The target was an acyl-ACP thioesterase from Coprobacillaceae (possibly just one domain of it), a type of enzyme that releases fatty acids from acyl carrier protein.

Target sequence: MKMYTLHYTIQNDQCDYTGRLRDENIFVYFSRIATVDGSLSGFYKESMKGKYGYVVSKQSLILTEPIYEDDEITLTTEIGHYSNVIFPRFYYIEKEGRRIGECRSIWTLIDLKRRRITSPKRAGLTLPDNPDLVKEEPETLFTQDDRQLVSTYTVPYSDIDTNRHLNNTHYLRIASNLIPVEAYENHFMDSISINYKKEILAHQTIKLYLTHNDDTYIIEGDVEGENCFIVKIHMKEYTK

Starting binder, a helical miniprotein of 78 residues: QDFEKDLRDALSFVVQFLSHMNKEEQFEYAFEFLKDFVEEDEEVAEYFKSEEQIRNWIKKNLDEVEEEYEELEEESKR

Here is the predicted structure of the unmutated complex.
């Protein structure tokens, strides 16, 4: 099966103050390429609109180097071998013919009206598959006993997607804003793991907790006393 | 066997993905989900000949999956 591929030139408005692509925008690119690939392959069917949707459970991204303004990157994506519950999707980032990043993600299929996990067969869907493509799942993350409440964030109108929930790409943006600005001067995120545990709605207030050990930051978001997501970020020192 | 691993992985996923639900809700989700597997897979249909066998399988395996989840959590604290 051919992997779907797109090429991007990194624009200034997608970058942070250091000139590096903001990491949440990488996930925006993943969402775009997955949508196109899913439509072309028949993994996303027009008949699913309003009835069924894929919901992300976990994602993990590894990068070997930062991505800068004006870089030309190549993104590719492919579905993994899925079960009736677990739908993997993989993304690859290349620059100048070199692999510089890989993201692994796990999704599940939801009956939107019943708000329940469903299967392709129960939904009456015949989907393409990659039976030989099996990789380890993204890391499972847990709340930290020594976490510190450092901020709150009330979800605004602009953060909400068409399912009326906080858009998946904004979890990393919210988390990245808790890392001190100074850390970004000589470090980039070389490893990012996100566990999405419960959907967050407009106008809900997230209590944001931080645990920081060496170059690892763990950010947790709780709504009304319930943990809704965990983000683990490793910050790797770099020069130049 | 591959299908038994798939059932166990599905149960593990339910525990993790639906961790916000109480145990009765998780059990009911797993039960309905395994009934779908029985309808979809002949090997699973031969393995579970009654709804009671499905429930007993879930009870036995759910405790184990929850213990594994708790052990991972304990490891993550260090």
């Amino acid at each position: 099966m051919k992997m779907y591929t797109l090429h991007y030139t990194i624009q200034n408005d997608q970058c942070d103050y250091t000139g590096r692509l903001r990491d949440e925008n990488i996930f925006v690119y993943f969402s775009r390429i997955a949508t196109v690939d899913g439509s072309l392959s028949g993994f996303y069917k027009e008949s699913m609109k309003g009835k069924y949707g894929y919901v992300v459970s976990k994602q993990s991204l590894i990068l070997t180097e930062p991505i800068y303004e004006d870089d030309e990157i190549t993104l590719t994506t492919e579905i993994g071998h899925y079960s009736n519950v677990i739908f993997p999707r993989f993304y690859y980032i290349e620059k100048e013919g070199r692999r510089i990043g890989e993201c692994r993600s796990i999704w599940t299929l939801i009956d939107l009206k019943r708000r329940r996990i469903t299967s392709p067969k129960r939904a009456g869907l015949t989907l393409p598959d990659n039976p030989d493509l099996v990789k380890e799942e993204p890391e499972t993350l847990f709340t930290q006993d020594d976490r510190q409440l450092v901020s709150t964030y009330t979800v605004p109108y602009s953060d909400i997607d068409t399912n009326r929930h906080l858009n998946n790409t904004h979890y990393l943006r919210i988390a990245s804003n808790l890392i001190p600005v100074e850390a970004y001067e000589n470090h980039f995120m070389d490893s990012i793991s996100i566990n999405y545990k419960k959907e967050i709605l407009a106008h809900q207030t997230i209590k944001l907790y931080l645990t920081h050990n060496d170059d690892t930051y763990i950010i947790e978001g709780d709504v009304e006393g319930e943990n809704c997501f965990i983000v683990k970020i490793h910050m790797k020192e770099y020069t130049k | 066997q591959d299908f038994e691993k798939d059932l166990r992985d599905a149960l593990s996923f339910v525990v993790q993905f639906l961790s916000h639900m109480n145990k009765e809700e998780q059990f009911e989700y797993a039960f309905e989900f395994l009934k779908d597997f029985v309808e979809e897979d002949e090997e699973v249909a031969e393995y579970f000949k009654s709804e009671e066998q499905i429930r007993n399988w879930i009870k036995k395996n759910l405790d184990e999956v929850e213990e594994e989840y708790e052990e991972l959590e304990e490891e993550s604290k260090r």

The target's site included a largely nonpolar patch around V85, I86, T108 and I117. Basic residues flanked it, among them K58, R122 and K197, and a loop carried F142. Every structure and binding change here came from a computational model, and none was observed experimentally.

## Design 1

H20→Y left predicted binding unchanged. This binder loop residue traded contact with the target's E226 for contact with K198, and the starting design remained the incumbent.

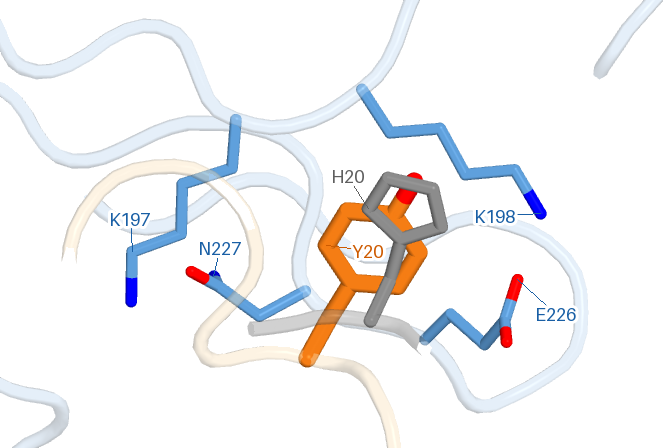
H20→Y near target K197, K198, E226 and N227, with the old side chain gray, the new one orange and target residues blue. Here and below, any dashes link polar atoms that lie close in one sampled model; the text goes by what most predictions agree on, which may be fewer bonds.

## Design 2

E32→Y, F37→A and E40→D, all in helix 2, together had a neutral predicted effect. Position 32 still only grazed the target's R116. A37 gave up the phenylalanine's contact with N84, while D40 formed a salt bridge with R122, so a loss and a gain may have cancelled.

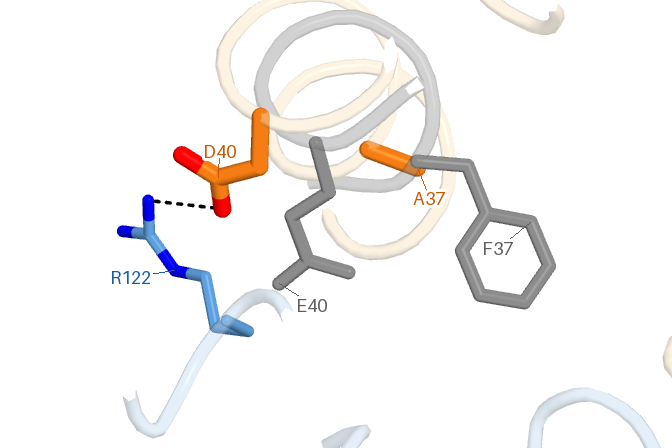
E40→D and F37→A with target R122, the old binder overlaid on the new pose.

## Design 3

With Y69→T in helix 4, predicted affinity held steady. Threonine still lay against the target's F142, suggesting that an aromatic ring was unnecessary here.

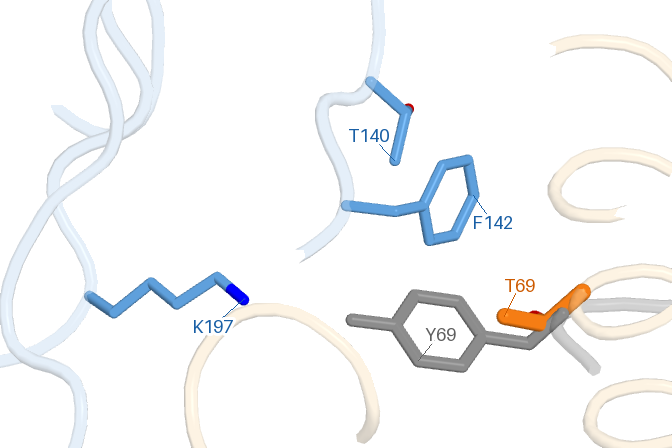
Y69→T beside target T140, F142 and K197.

## Design 4

F33→Y in helix 2 made no real difference to predicted binding. Either ring rested on the target's V85 and I117, and the added hydroxyl found no partner on the target.

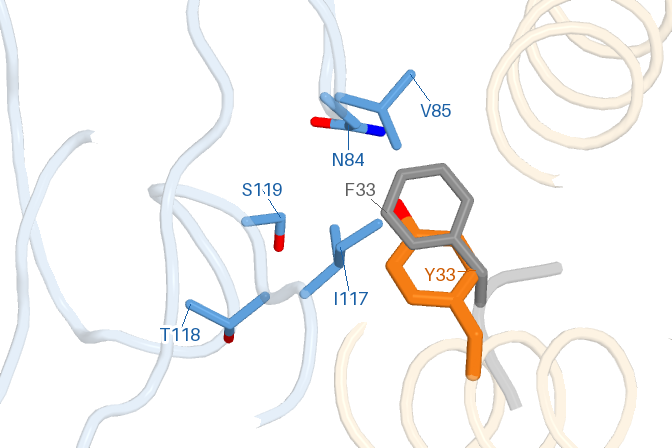
F33→Y with target N84, V85, I117, T118 and S119.

## Design 5

E73→I in helix 4 came out behind in the prediction. Glutamate had leaned on the target's F142, but the mutant could not be placed reliably. The position may suit a long, flexible chain with a polar tip better than a branched hydrophobe.

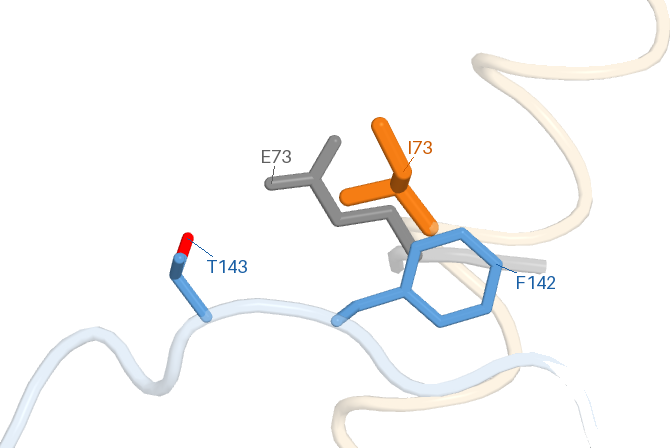
E73→I next to target F142 and T143.

## Design 6

Y69→N finished level with the incumbent in the prediction. Asparagine only brushed the target's F142, and binder S76 lost touch with that ring. Elsewhere, binder F17 shifted from S57 toward I110, and F33 left I117. Position 69 again seemed to matter little.

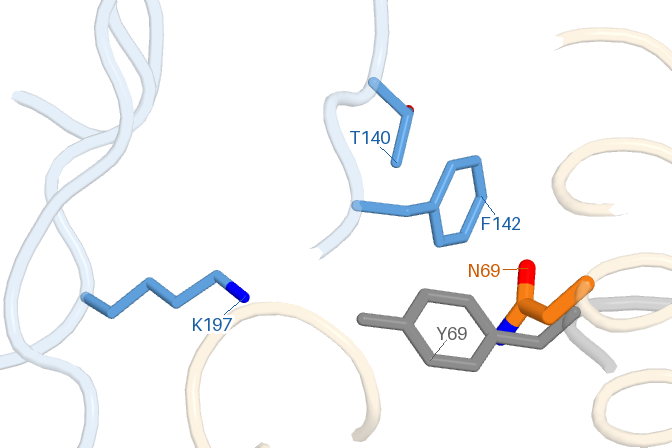
Y69→N near target T140, F142 and K197.

## Design 7

Predicted binding was unchanged by D36→E in helix 2. The longer acid kept its salt bridge to the target's R122 and added one to R114. Exposed ion pairs compete with water, which may explain the lack of benefit.

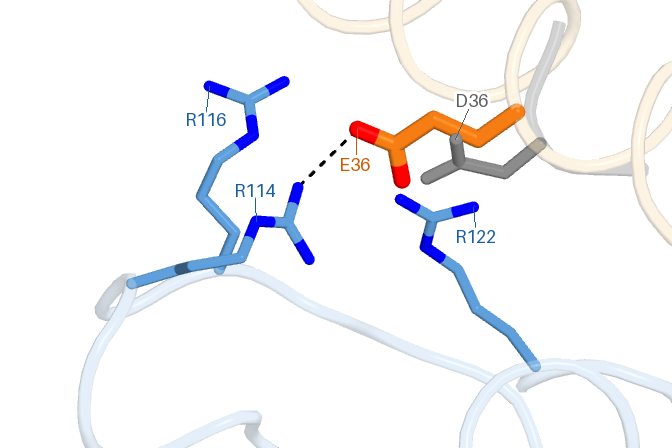
D36→E with target R114, R116 and R122, the old binder superimposed on the new pose.

## Design 8

E39→D in helix 2 did not shift predicted affinity. Neither acid made lasting contact with the target, and binder Q16 lost its hydrogen bond to T140 at no evident cost.

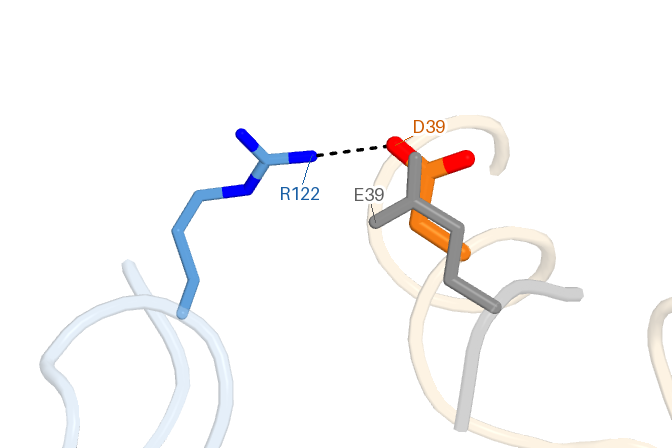
E39→D and target R122.

## Design 9

Q16→D with F33→Y was predicted to strengthen binding, and this design became the incumbent. In helix 1, Q16 had hydrogen-bonded to the target's K58 and T140, whereas D16 formed salt bridges with K58 and K197. Y33 kept the same partners, and binder L72 picked up T140. Since F33→Y alone had been neutral, the acid facing the lysines was the likelier cause.

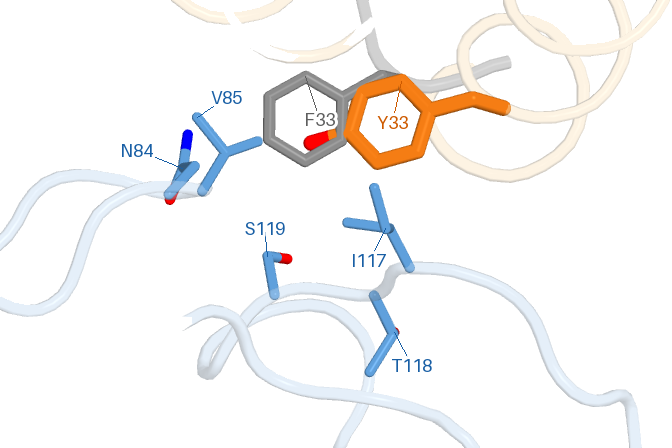
F33→Y among target N84, V85, I117, T118 and S119.

## Design 10

Predicted affinity fell sharply with F13→A in helix 1. The ring had nestled among the target's S57, V85, I86, T108 and I117, and without it no dependable pose emerged. Alanine presumably left the heart of the nonpolar interface unfilled.

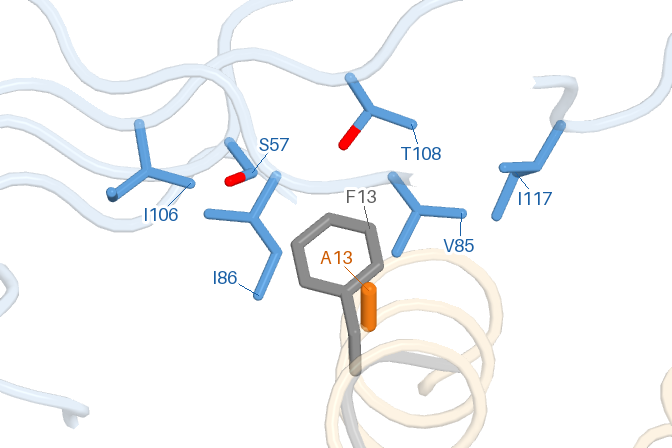
F13→A facing target S57, V85, I86, I106, T108 and I117.

## Design 11

E40→D, this time alone, improved predicted binding and was carried forward. In the incumbent, E40 already paired with the target's R122. Aspartate preserved that salt bridge and added contact with K121, including a backbone hydrogen bond. The shorter acid may have let helix 2 sit closer, an advantage that the other mutations in design 2 could have masked.

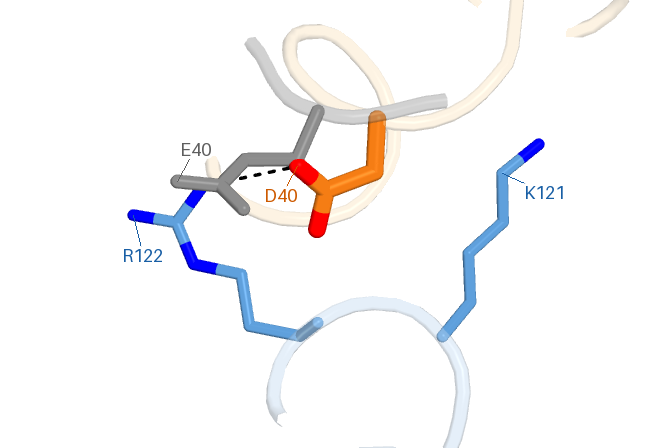
E40→D beside target K121 and R122.

## Design 12

F17→L in helix 1 came out ahead in the prediction and was kept. Phenylalanine had touched the target's S57, T108 and I117, while leucine retained only S57. The helix's contacts rearranged: binder D6 hydrogen-bonded to N84 and D9 met V85, as A10 left V85 and F13 left S57 and V85. A smaller side chain plausibly let the helix settle differently.

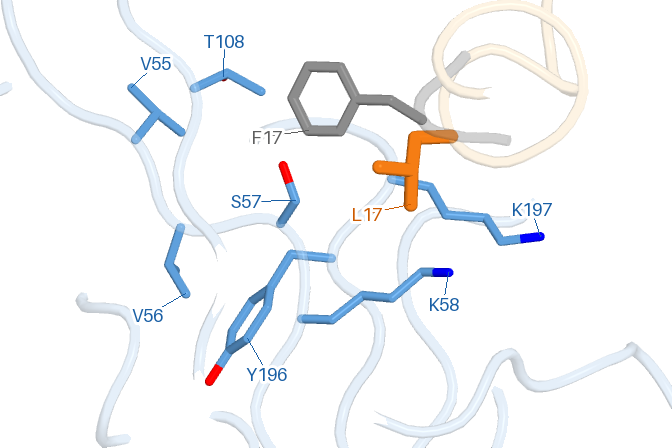
F17→L with target V55, V56, S57, K58, T108, Y196 and K197.

## Design 13

The predicted effect of D9→Q in helix 1 was positive, giving a new incumbent. Glutamine stayed against the target's V85 and I86 and reached S83 with a hydrogen bond, although binder D16 lost its salt bridge to K197. A neutral amide was probably easier to accommodate than a charge beside these hydrophobic residues.

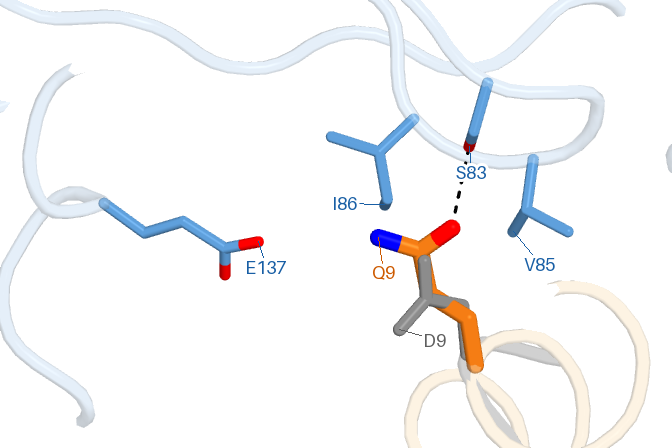
D9→Q near target S83, V85, I86 and E137.

## Design 14

Q26→I, E28→D and L72→A together were predicted to weaken binding greatly. In helix 2, position 26 had no stable target contact either way, and position 28 lost a marginal one with R116. In helix 4, A72 kept F142 but lost T140. Helix 1 also shifted, with D6 leaving N84, Q9 leaving V85 and L17 leaving S57, while A10 and F13 regained earlier partners. Losing leucine's bulk may have hurt, but no mutation could be singled out.

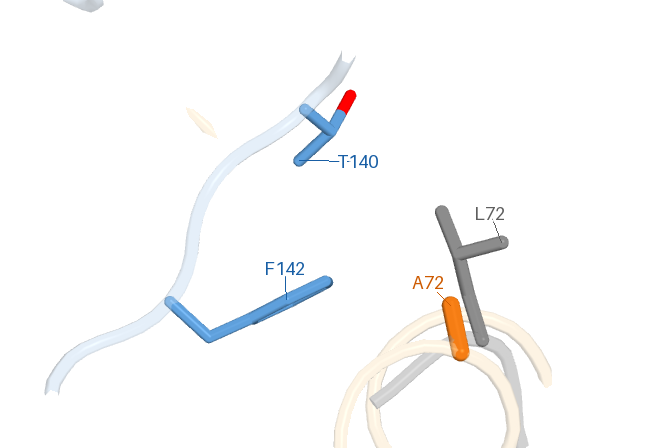
L72→A next to target T140 and F142.

## Design 15

Predicted affinity rose with H20→Y, E73→K and K77→N, and this design took over as incumbent. Y20 added the target's K197 to the histidine's contacts with K198 and E226. In helix 4, K73 stayed on F142 and hydrogen-bonded to T143. N77 replaced a salt bridge to D145 with hydrogen bonds to the backbone of T143 and D145, and binder S76 bonded to Q144, though L72 lost T140.

H20→Y had been neutral on the starting design, so the new polar network looked the likelier explanation, but the contributions were not separated.

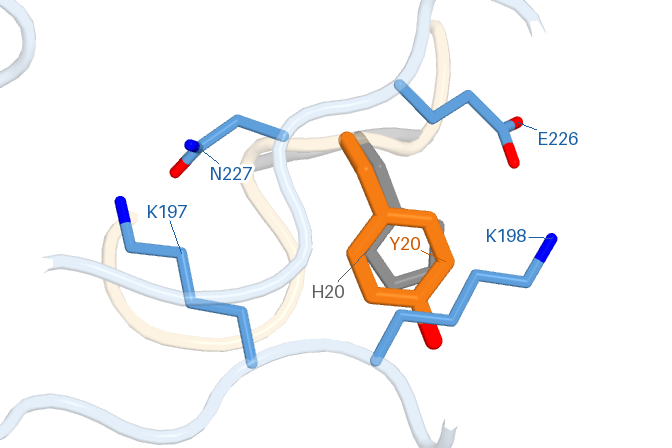
H20→Y with target K197, K198, E226 and N227.

## Design 16

L17→Y with S76→D reduced predicted binding. Y17 kept leucine's contacts with the target's S57 and K58, and D76 kept serine's with F142 and Q144. Binder N77 no longer lay against Q144, while D16 gained hydrogen bonds. These contacts did not explain the drop. A ring at 17 may again have been too bulky, or D76 may have been repelled by the target's D145.

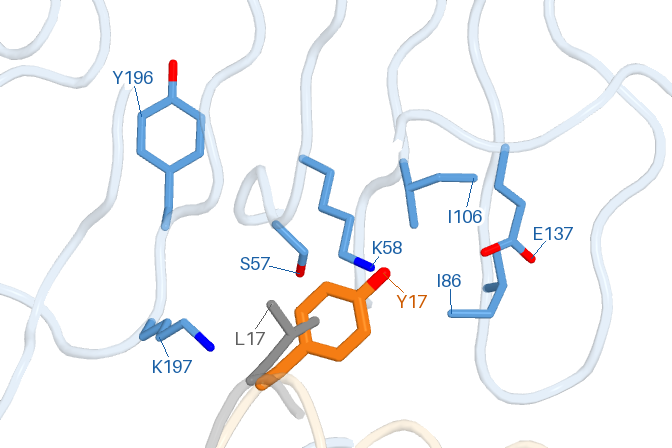
L17→Y among target S57, K58, I86, I106, E137, Y196 and K197.

## Design 17

E28→D alone left predicted binding where it was, with either acid just skimming the target's R116. This suggested that the loss in design 14 owed more to Q26→I, L72→A or the combination.

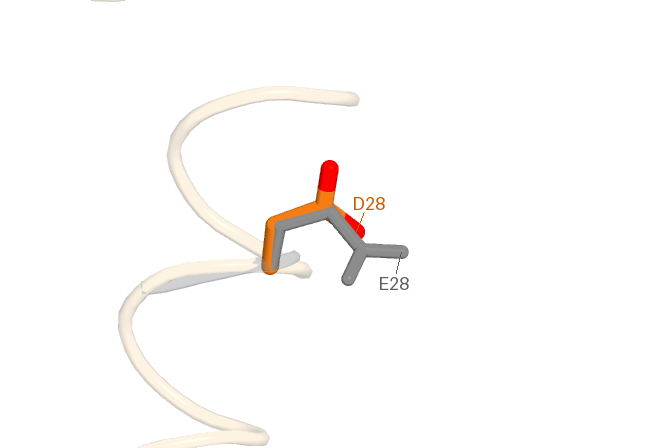
E28→D, with no target residue near enough to be drawn.

## What the predictions favor

Design 15 was the best overall, with a confidently modelled interface and predicted binding far stronger than the start's. It carried D9→Q, Q16→D, F17→L, H20→Y, F33→Y, E40→D, E73→K and K77→N.

Final sequence: QDFEKDLRQALSFVVDLLSYMNKEEQFEYAFEYLKDFVEDDEEVAEYFKSEEQIRNWIKKNLDEVEEEYEELKEESNR

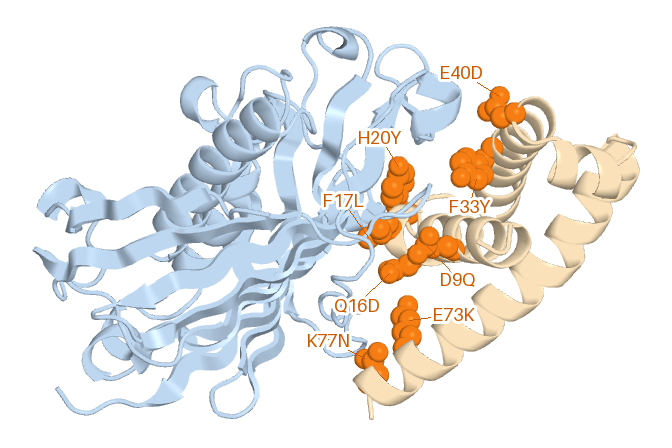
The final complex, with the target pale blue, the binder pale orange and side chains that differ from the start shown as orange spheres.

At the center, the predictions favored a large hydrophobe at binder position 13, against the target's T108 and I117. Either phenylalanine or tyrosine served at 33, and leucine outdid phenylalanine at 17. Around this core, they favored neutral glutamine at 9 for the target's S83, V85 and I86, aspartate at 16 facing K58, and acids at 36 and 40 facing R122, with the shorter one preferred at 40.

Along the target's loop from F142 to D145, the best combination was binder L72 with polar K73, S76 and N77. Binder positions 28, 39 and 69 tolerated the changes tried. The predictions argued against alanine at 13 and isoleucine at 73 and, less certainly because they came in groups, against isoleucine at 26, alanine at 72, tyrosine at 17 and aspartate at 76.